Scientist: A lone histidine sits among isoleucines and lysines at this site on the lactose/cellobiose-specific IIB subunit of an Atopobiaceae PTS system.

The target sequence is MKKIDLFCSAGMSTSMLANKMQEVADAHGIQVKVEAFSSTAIDFQVEHDTPDCILLGPQVRFSFDDVNAKYGAKIPVGVIESADYGNLNGERVLKMAISLIKRGSTA

The starting nanobody is QVQLQESGGGLVQAGGSLRLSCAASGSDLRIYDFGWYRQAPGKQRELVAVIISSLTEYADSVKGRFTISRDNAKNTVYLQMDSLRPEDTAVYYCNAFDFVGGNEEYWGQGTQVTVSS

Structure prediction before any mutation:
Amino acid sequence: MKKIDLFCSAGMSTSMLANKMQEVADAHGIQVKVEAFSSTAIDFQVEHDTPDCILLGPQVRFSFDDVNAKYGAKIPVGVIESADYGNLNGERVLKMAISLIKRGSTA
Amino acid sequence: QVQLQESGGGLVQAGGSLRLSCAASGSDLRIYDFGWYRQAPGKQRELVAVIISSLTEYADSVKGRFTISRDNAKNTVYLQMDSLRPEDTAVYYCNAFDFVGGNEEYWGQGTQVTVSS
């Protein structure tokens, strides 16, 4: 089971996006678990329940360079586009995560 | 455990079409997902398309022109390439991987696609 973790400055919107992504994955029979966390929880999650992909919400995109420098060699890191986040586009964000797992990190 | 053989490459004029095939053989083929990569001379190999279960995704440069598909009965993966451009010229590689299970990856030998202007 691949683990995809979303991190943002907390809030219902990130959890709703994670749920939309999970619905798309389940509909396609893709073995992933998508969960949302506060951006302050990145280190804890990597250390205690390591994800296969880190997605940063647009509100915390300024953290990309630091997060990618710290974890990007082993865990692909990406930034969710503002339009996809605002529209809760679970399909586009899930496809981004899958591409990152295959290719590696992008801003 | 998995062997991949690409075919269908060749020379085609810009605007033309080709269909690449990747015949897979081996055990437990159903656990694998597939992708197409390409490498032009002097460039790094790049992902072109991937199919994981029934979900597909493409490189931006080929979206709307290329289609990946899979025929489980024939154990064959296809890349339909339409509206070809000279910049699509490359060796195309089929890739099989276990998306969930870890580090197992298999590659074909590649098939040359050349698009003339």

With each chain numbered sequentially, rather than by an antibody scheme, how do they meet?

Colleague: All structures and binding effects here are computed, and none of these binders has been made or assayed. The nanobody's CDR2 loop lies against the target's H28, I30 and K95. In CDR3, F99 nestles among the target's K2, I30, V32, I98 and I101, while N95, F97 and E105 gather around the target's K102.

Scientist: What comes of I31N/S54T/E57D in the binder?

Colleague: Predicted affinity rises, making this variant the current lead. Position 31 in CDR1 still has no stable contact. In CDR2, T54 keeps the hydrogen bond to the target's H28, and D57 rests against the target's K95 as glutamate did. F99 even loses some contacts, so the interface doesn't explain the gain.

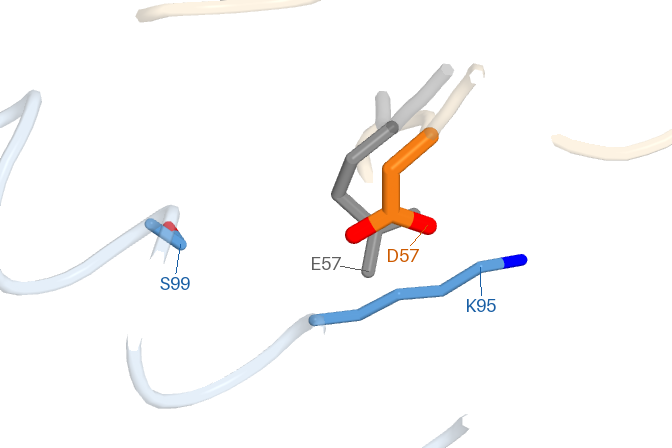
E57D is shown near the target's K95 and S99, with the old side chain gray, the new one orange and target residues blue. Only one of the repeated predictions is pictured each time, with dashes for its possible hydrogen bonds; only those that persist from model to model count as bonds in the text.

Scientist: And adding D33L, in CDR1?

Colleague: That is expected to be a stronger binder, and it is kept. Aspartate had no lasting partner, whereas leucine lies against the target's I98 and K102. A hydrophobic side chain probably suits the isoleucine and the lysine's hydrocarbon stem. Elsewhere, the binder's F99 regains its backbone hydrogen bond to the target's K2 and its contact with V32.

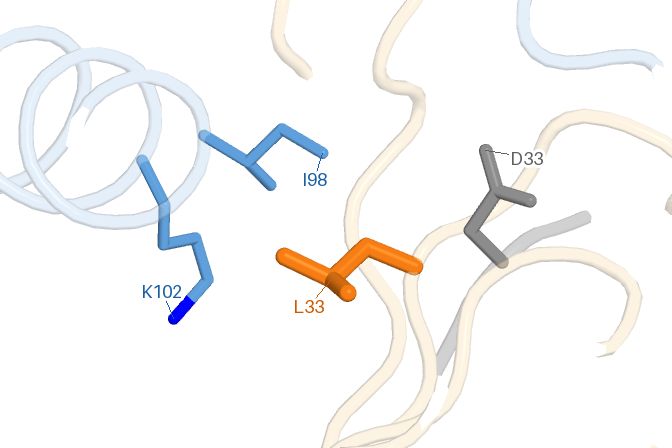
D33L is shown with the target's I98 and K102.

Scientist: What about I52L, in CDR2?

Colleague: Predicted affinity rises again, and this becomes the current lead. Isoleucine touched only the target's I30, while leucine also reaches I98. The two are equal in size, so branching farther from the backbone seems to fit better. The binder's N31 also gains a hydrogen bond to the target's Q31.

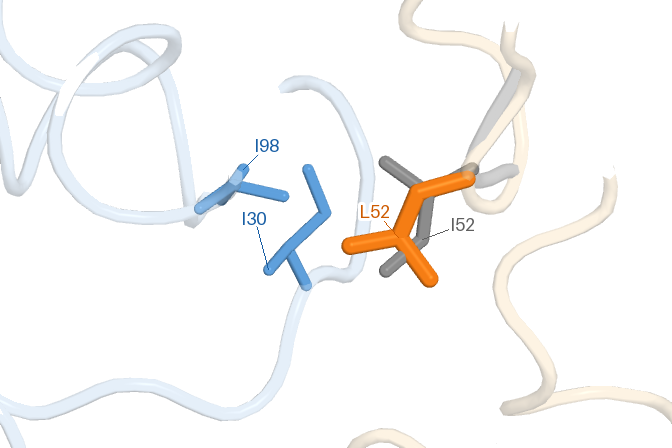
I52L appears beside the target's I30 and I98.

Scientist: How does L55I/N103S/E105Y fare, across CDR2 and CDR3?

Colleague: It is expected to be a weaker binder, so it is dropped. Tyrosine trades the salt bridge with the target's K102 for packing against its S105 and T106. I55 reaches the target's I98 but gives up E91 and the backbone hydrogen bond to H28, while S103 still bonds to the target's K2. The binder's T56 and D57 also lose their polar links to K95. Any of these losses could contribute.

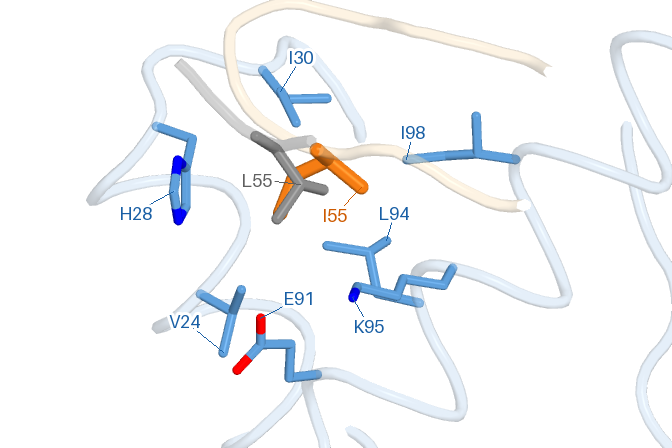
L55I is drawn among target residues including H28, I30, E91, K95 and I98.

Scientist: Take N31G/S53P/F97W, with one change in each loop.

Colleague: Predicted affinity falls sharply. In the current lead, N31 bonds to the target's Q31, S53 bonds to its H28 backbone, and F97 lies against its I101 and K102. The variant cannot be placed reliably, so its contacts are unknown. Proline might distort CDR2, or tryptophan might crowd the target's helix.

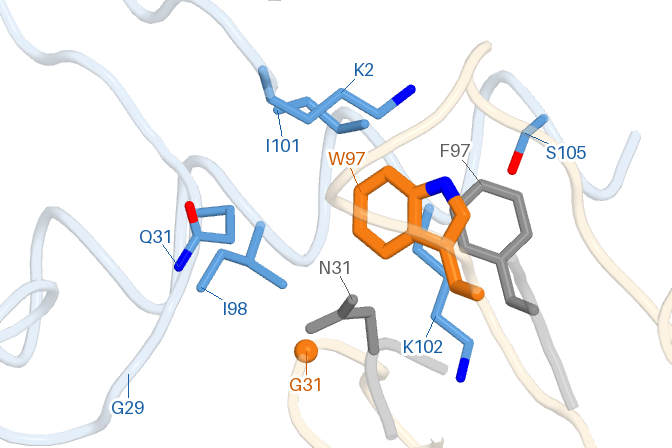
F97W and N31G are shown with target residues including Q31, I101 and K102.

Scientist: What does L55Y do alone?

Colleague: A much weaker binder is expected. Like isoleucine here, tyrosine touches the target's I98 but loses E91 and the backbone bond to H28. The binder's L52 also comes off I98, and T56 loses its backbone bond to K95. Leucine's shape may be what lets the rest of CDR2 settle.

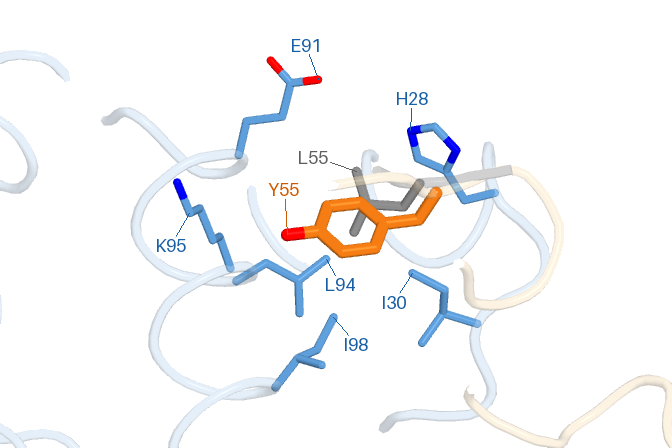
L55Y is drawn with the target's H28, I30, E91, L94, K95 and I98.

Scientist: And E105D, in CDR3?

Colleague: Predicted affinity is essentially unchanged, and the current lead stays. The shorter acid still forms the salt bridge with the target's K102, whose flexible side chain can presumably meet either.

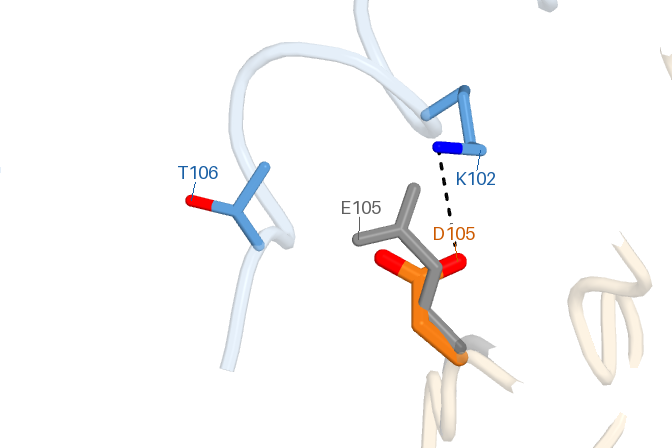
E105D appears with the target's K102 and T106.

Scientist: What happens with T54N, in CDR2?

Colleague: There is a large fall in predicted affinity, even though asparagine keeps the hydrogen bond to the target's H28. The binder loses D57's salt bridge with K95 and N31's bond to Q31. Serine and threonine both offer a hydroxyl close to the backbone, so the longer amide may hold the loop differently.

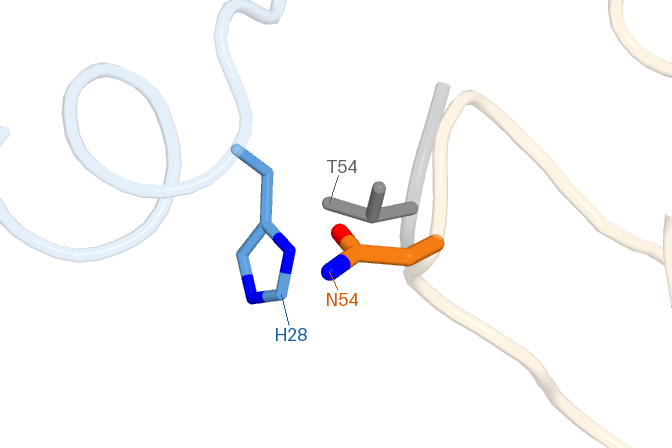
T54N is shown beside the target's H28.

Scientist: Consider S53K/F97E/V100Q.

Colleague: This is expected to be a far weaker binder. E97 forms a salt bridge with the target's K102, and Q100 adds a backbone hydrogen bond with its M1, but the aromatic packing against I101 and K102 is gone. K53 exchanges the bond to the target's H28 backbone for contact with G29 and I30. The new polar links may not repay the lost ring, though no change is isolated.

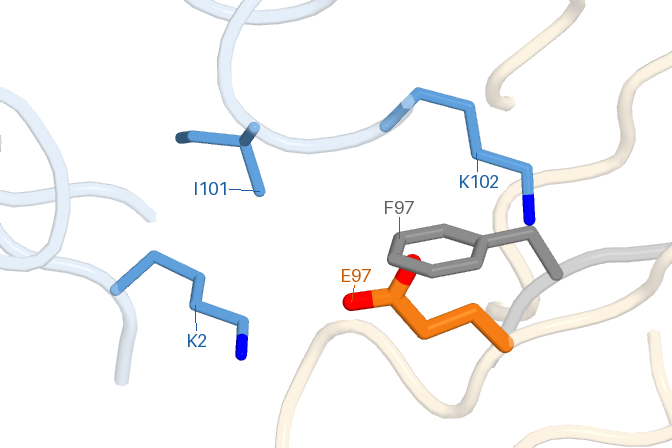
F97E is drawn with the target's K2, I101 and K102.

Scientist: How about T56D/F97Y/F99Y?

Colleague: Predicted affinity falls steeply, and no dependable bound arrangement emerges. In the current lead, T56 bonds through its backbone to the target's K95, and both phenylalanines touch its I101. Burying hydroxyls on that nonpolar surface could be costly, but so could the new charge in CDR2.

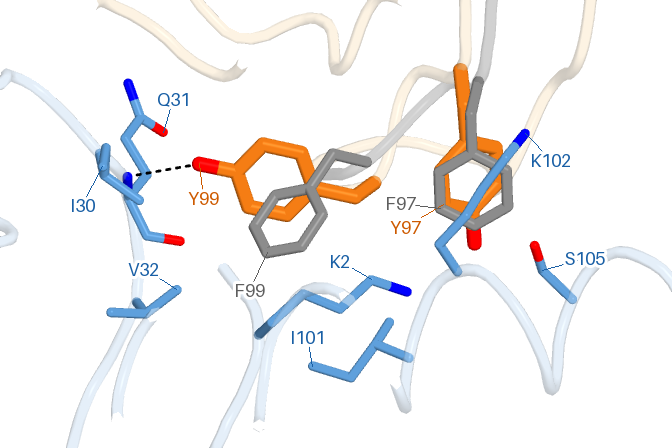
F99Y and F97Y appear with target residues including K2, V32, I101 and K102.

Scientist: And N31D/S53V/E105D?

Colleague: A stronger binder is expected, and it becomes the current lead. V53 rests on the target's I30 in place of serine's bond to the H28 backbone. D31 only grazes the target's G29 and Q31, losing asparagine's hydrogen bond. D105 keeps the salt bridge to K102, although the binder's N95 no longer bonds to that lysine. Since E105D alone was neutral, valine's hydrophobic contact is a plausible cause, but it can't be separated from N31D.

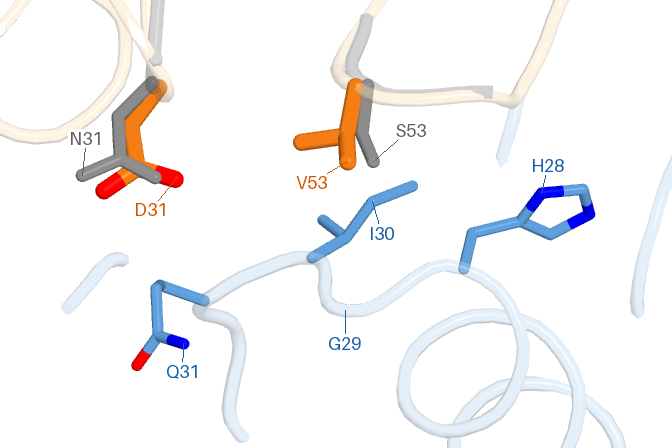
S53V and N31D are shown with the target's H28, G29, I30 and Q31.

Scientist: From there, what does L52R/T54L/V100F give?

Colleague: Predicted affinity falls a long way, with no trustworthy placement on the target. Arginine would bring charge to where L52 meets the target's I30 and I98, and leucine lacks the hydroxyl that T54 offers H28. Phenylalanine also adds bulk where V100 touches the target's Q31. Each is only a possible cause.

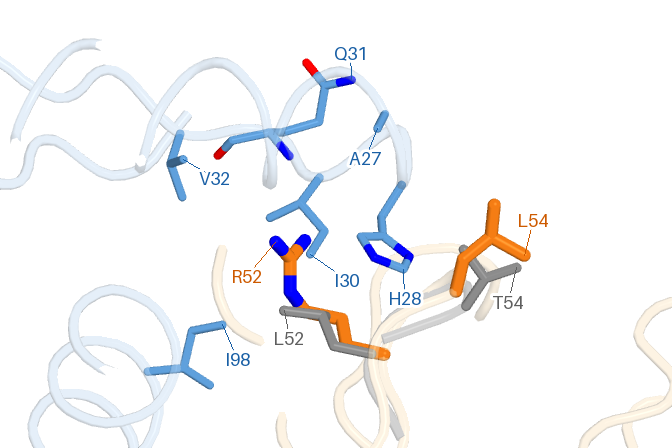
L52R and T54L are overlaid on the earlier design's pose, near target residues including H28, I30 and I98.

Scientist: What of D31Y/F99I/V100H?

Colleague: It is expected to be a much weaker binder, and how it would sit is uncertain. D31 and V100 make limited contact around the target's Q31, whereas F99 spans its K2, V32, I98 and I101. That makes the loss of phenylalanine the main suspect.

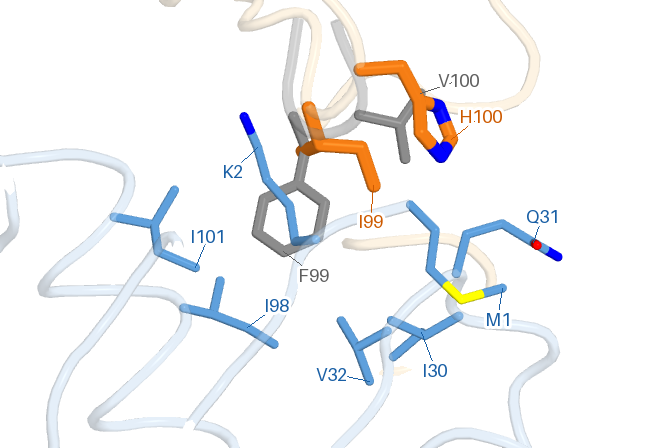
F99I and V100H are laid onto the earlier design's pose, with target residues including K2, Q31, V32 and I101.

Scientist: And N95T/F97V/F99Q, all in CDR3?

Colleague: Predicted affinity falls heavily, leaving no reliable complex to inspect. N95 merely brushes the target's K102, but the two rings cover its I98, I101 and K102 between them. A small valine and a polar glutamine probably cannot replace that coverage.

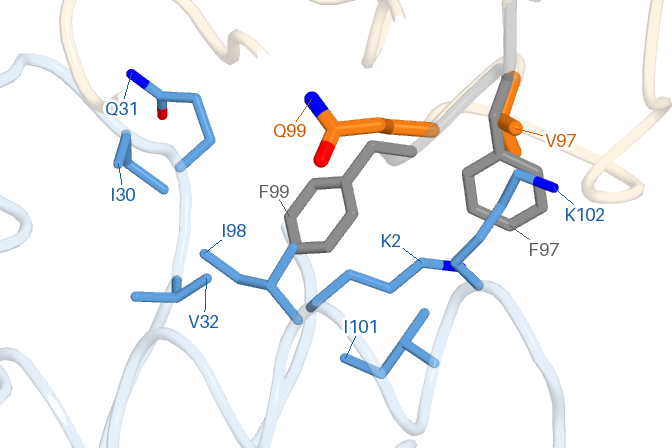
F99Q and F97V are superimposed on the earlier design's pose, near target residues including I98, I101 and K102.

Scientist: What does F99I do by itself?

Colleague: That single change is expected to make a far weaker binder, again without a well-defined position. Isoleucine is hydrophobic too, so the space between the target's K2, V32, I98 and I101 seems to need phenylalanine's reach or flat shape. This could suffice to explain D31Y/F99I/V100H.

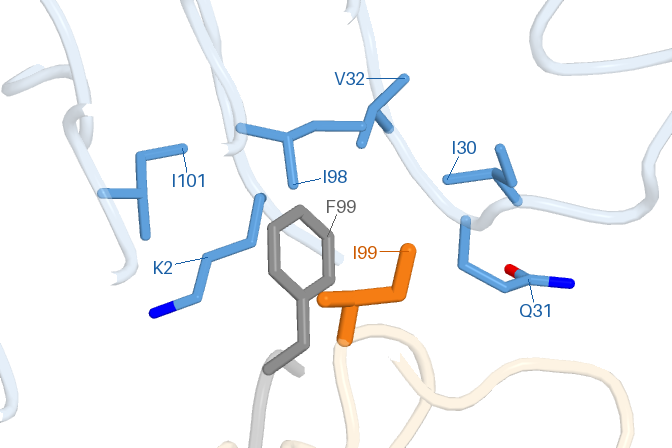
F99I is shown with the target's K2, I30, Q31, V32, I98 and I101.

Scientist: How does L55G/D57N/F99N compare?

Colleague: Its predicted affinity falls far below the current lead's, and its contacts can't be assigned. Glycine removes the side chain lying across the target's H28, I30, E91 and K95. N57 lacks the charge for a salt bridge with K95, and N99 is small and polar where the ring was. All three may hurt.

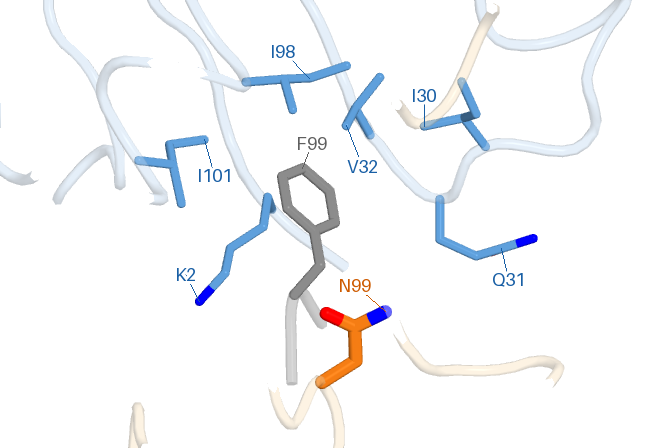
F99N is placed on the earlier design's pose, among target residues including K2, V32, I98 and I101.

Scientist: And D31G/L52I/D105E?

Colleague: A much weaker binder is predicted. G31 has no persistent contact, where aspartate had little, and E105 keeps the salt bridge. I52 holds the target's I30 but misses I98, while the binder's L33 also loses I98 and F97 loses I101. This thinner packing fits the earlier benefit of I52L, although glycine may also loosen CDR1.

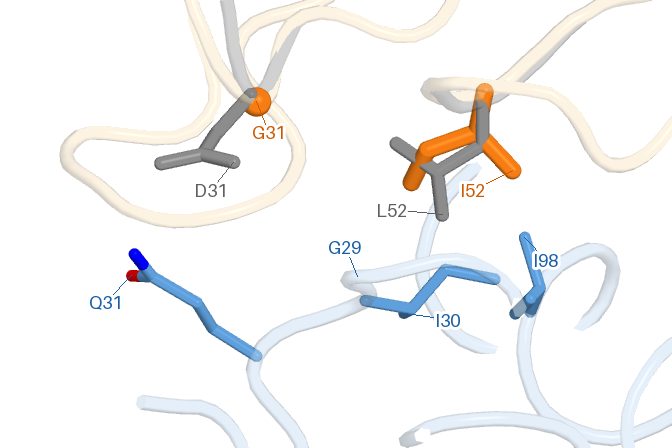
L52I and D31G appear with the target's G29, I30, Q31 and I98.

Scientist: Which design comes out best overall?

Colleague: The one carrying I31D/D33L/I52L/S53V/S54T/E57D/E105D. It is expected to be a far stronger binder than the starting nanobody, and its interface is modelled with confidence.

Its sequence is QVQLQESGGGLVQAGGSLRLSCAASGSDLRDYLFGWYRQAPGKQRELVAVILVTLTDYADSVKGRFTISRDNAKNTVYLQMDSLRPEDTAVYYCNAFDFVGGNEDYWGQGTQVTVSS

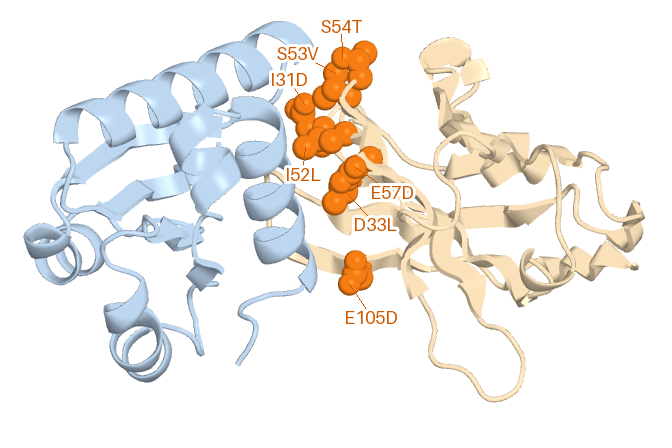
The whole final complex is shown with the target pale blue, the binder pale orange and side chains that differ from the start as orange spheres.

Scientist: So what does this target want from a binder?

Colleague: The predictions favor well-fitted hydrophobic cover over the target's I30, I98 and I101. On the binder, that means leucines at 33, 52 and 55, phenylalanine at 99, and probably phenylalanine at 97 and valine at 53, though those two positions change only alongside others. Around that core, they favor a small hydroxyl side chain at 54 for the target's H28, an acid at 57 for its K95, and either acid at 105 for its K102.

They disfavor tyrosine at 55, asparagine at 54 and isoleucine at 99, and, less certainly, charged or polar replacements in the core. Shape appears to matter as much as chemical class, since a side chain can stay hydrophobic, or keep its hydrogen bond, and still lose much of the predicted affinity.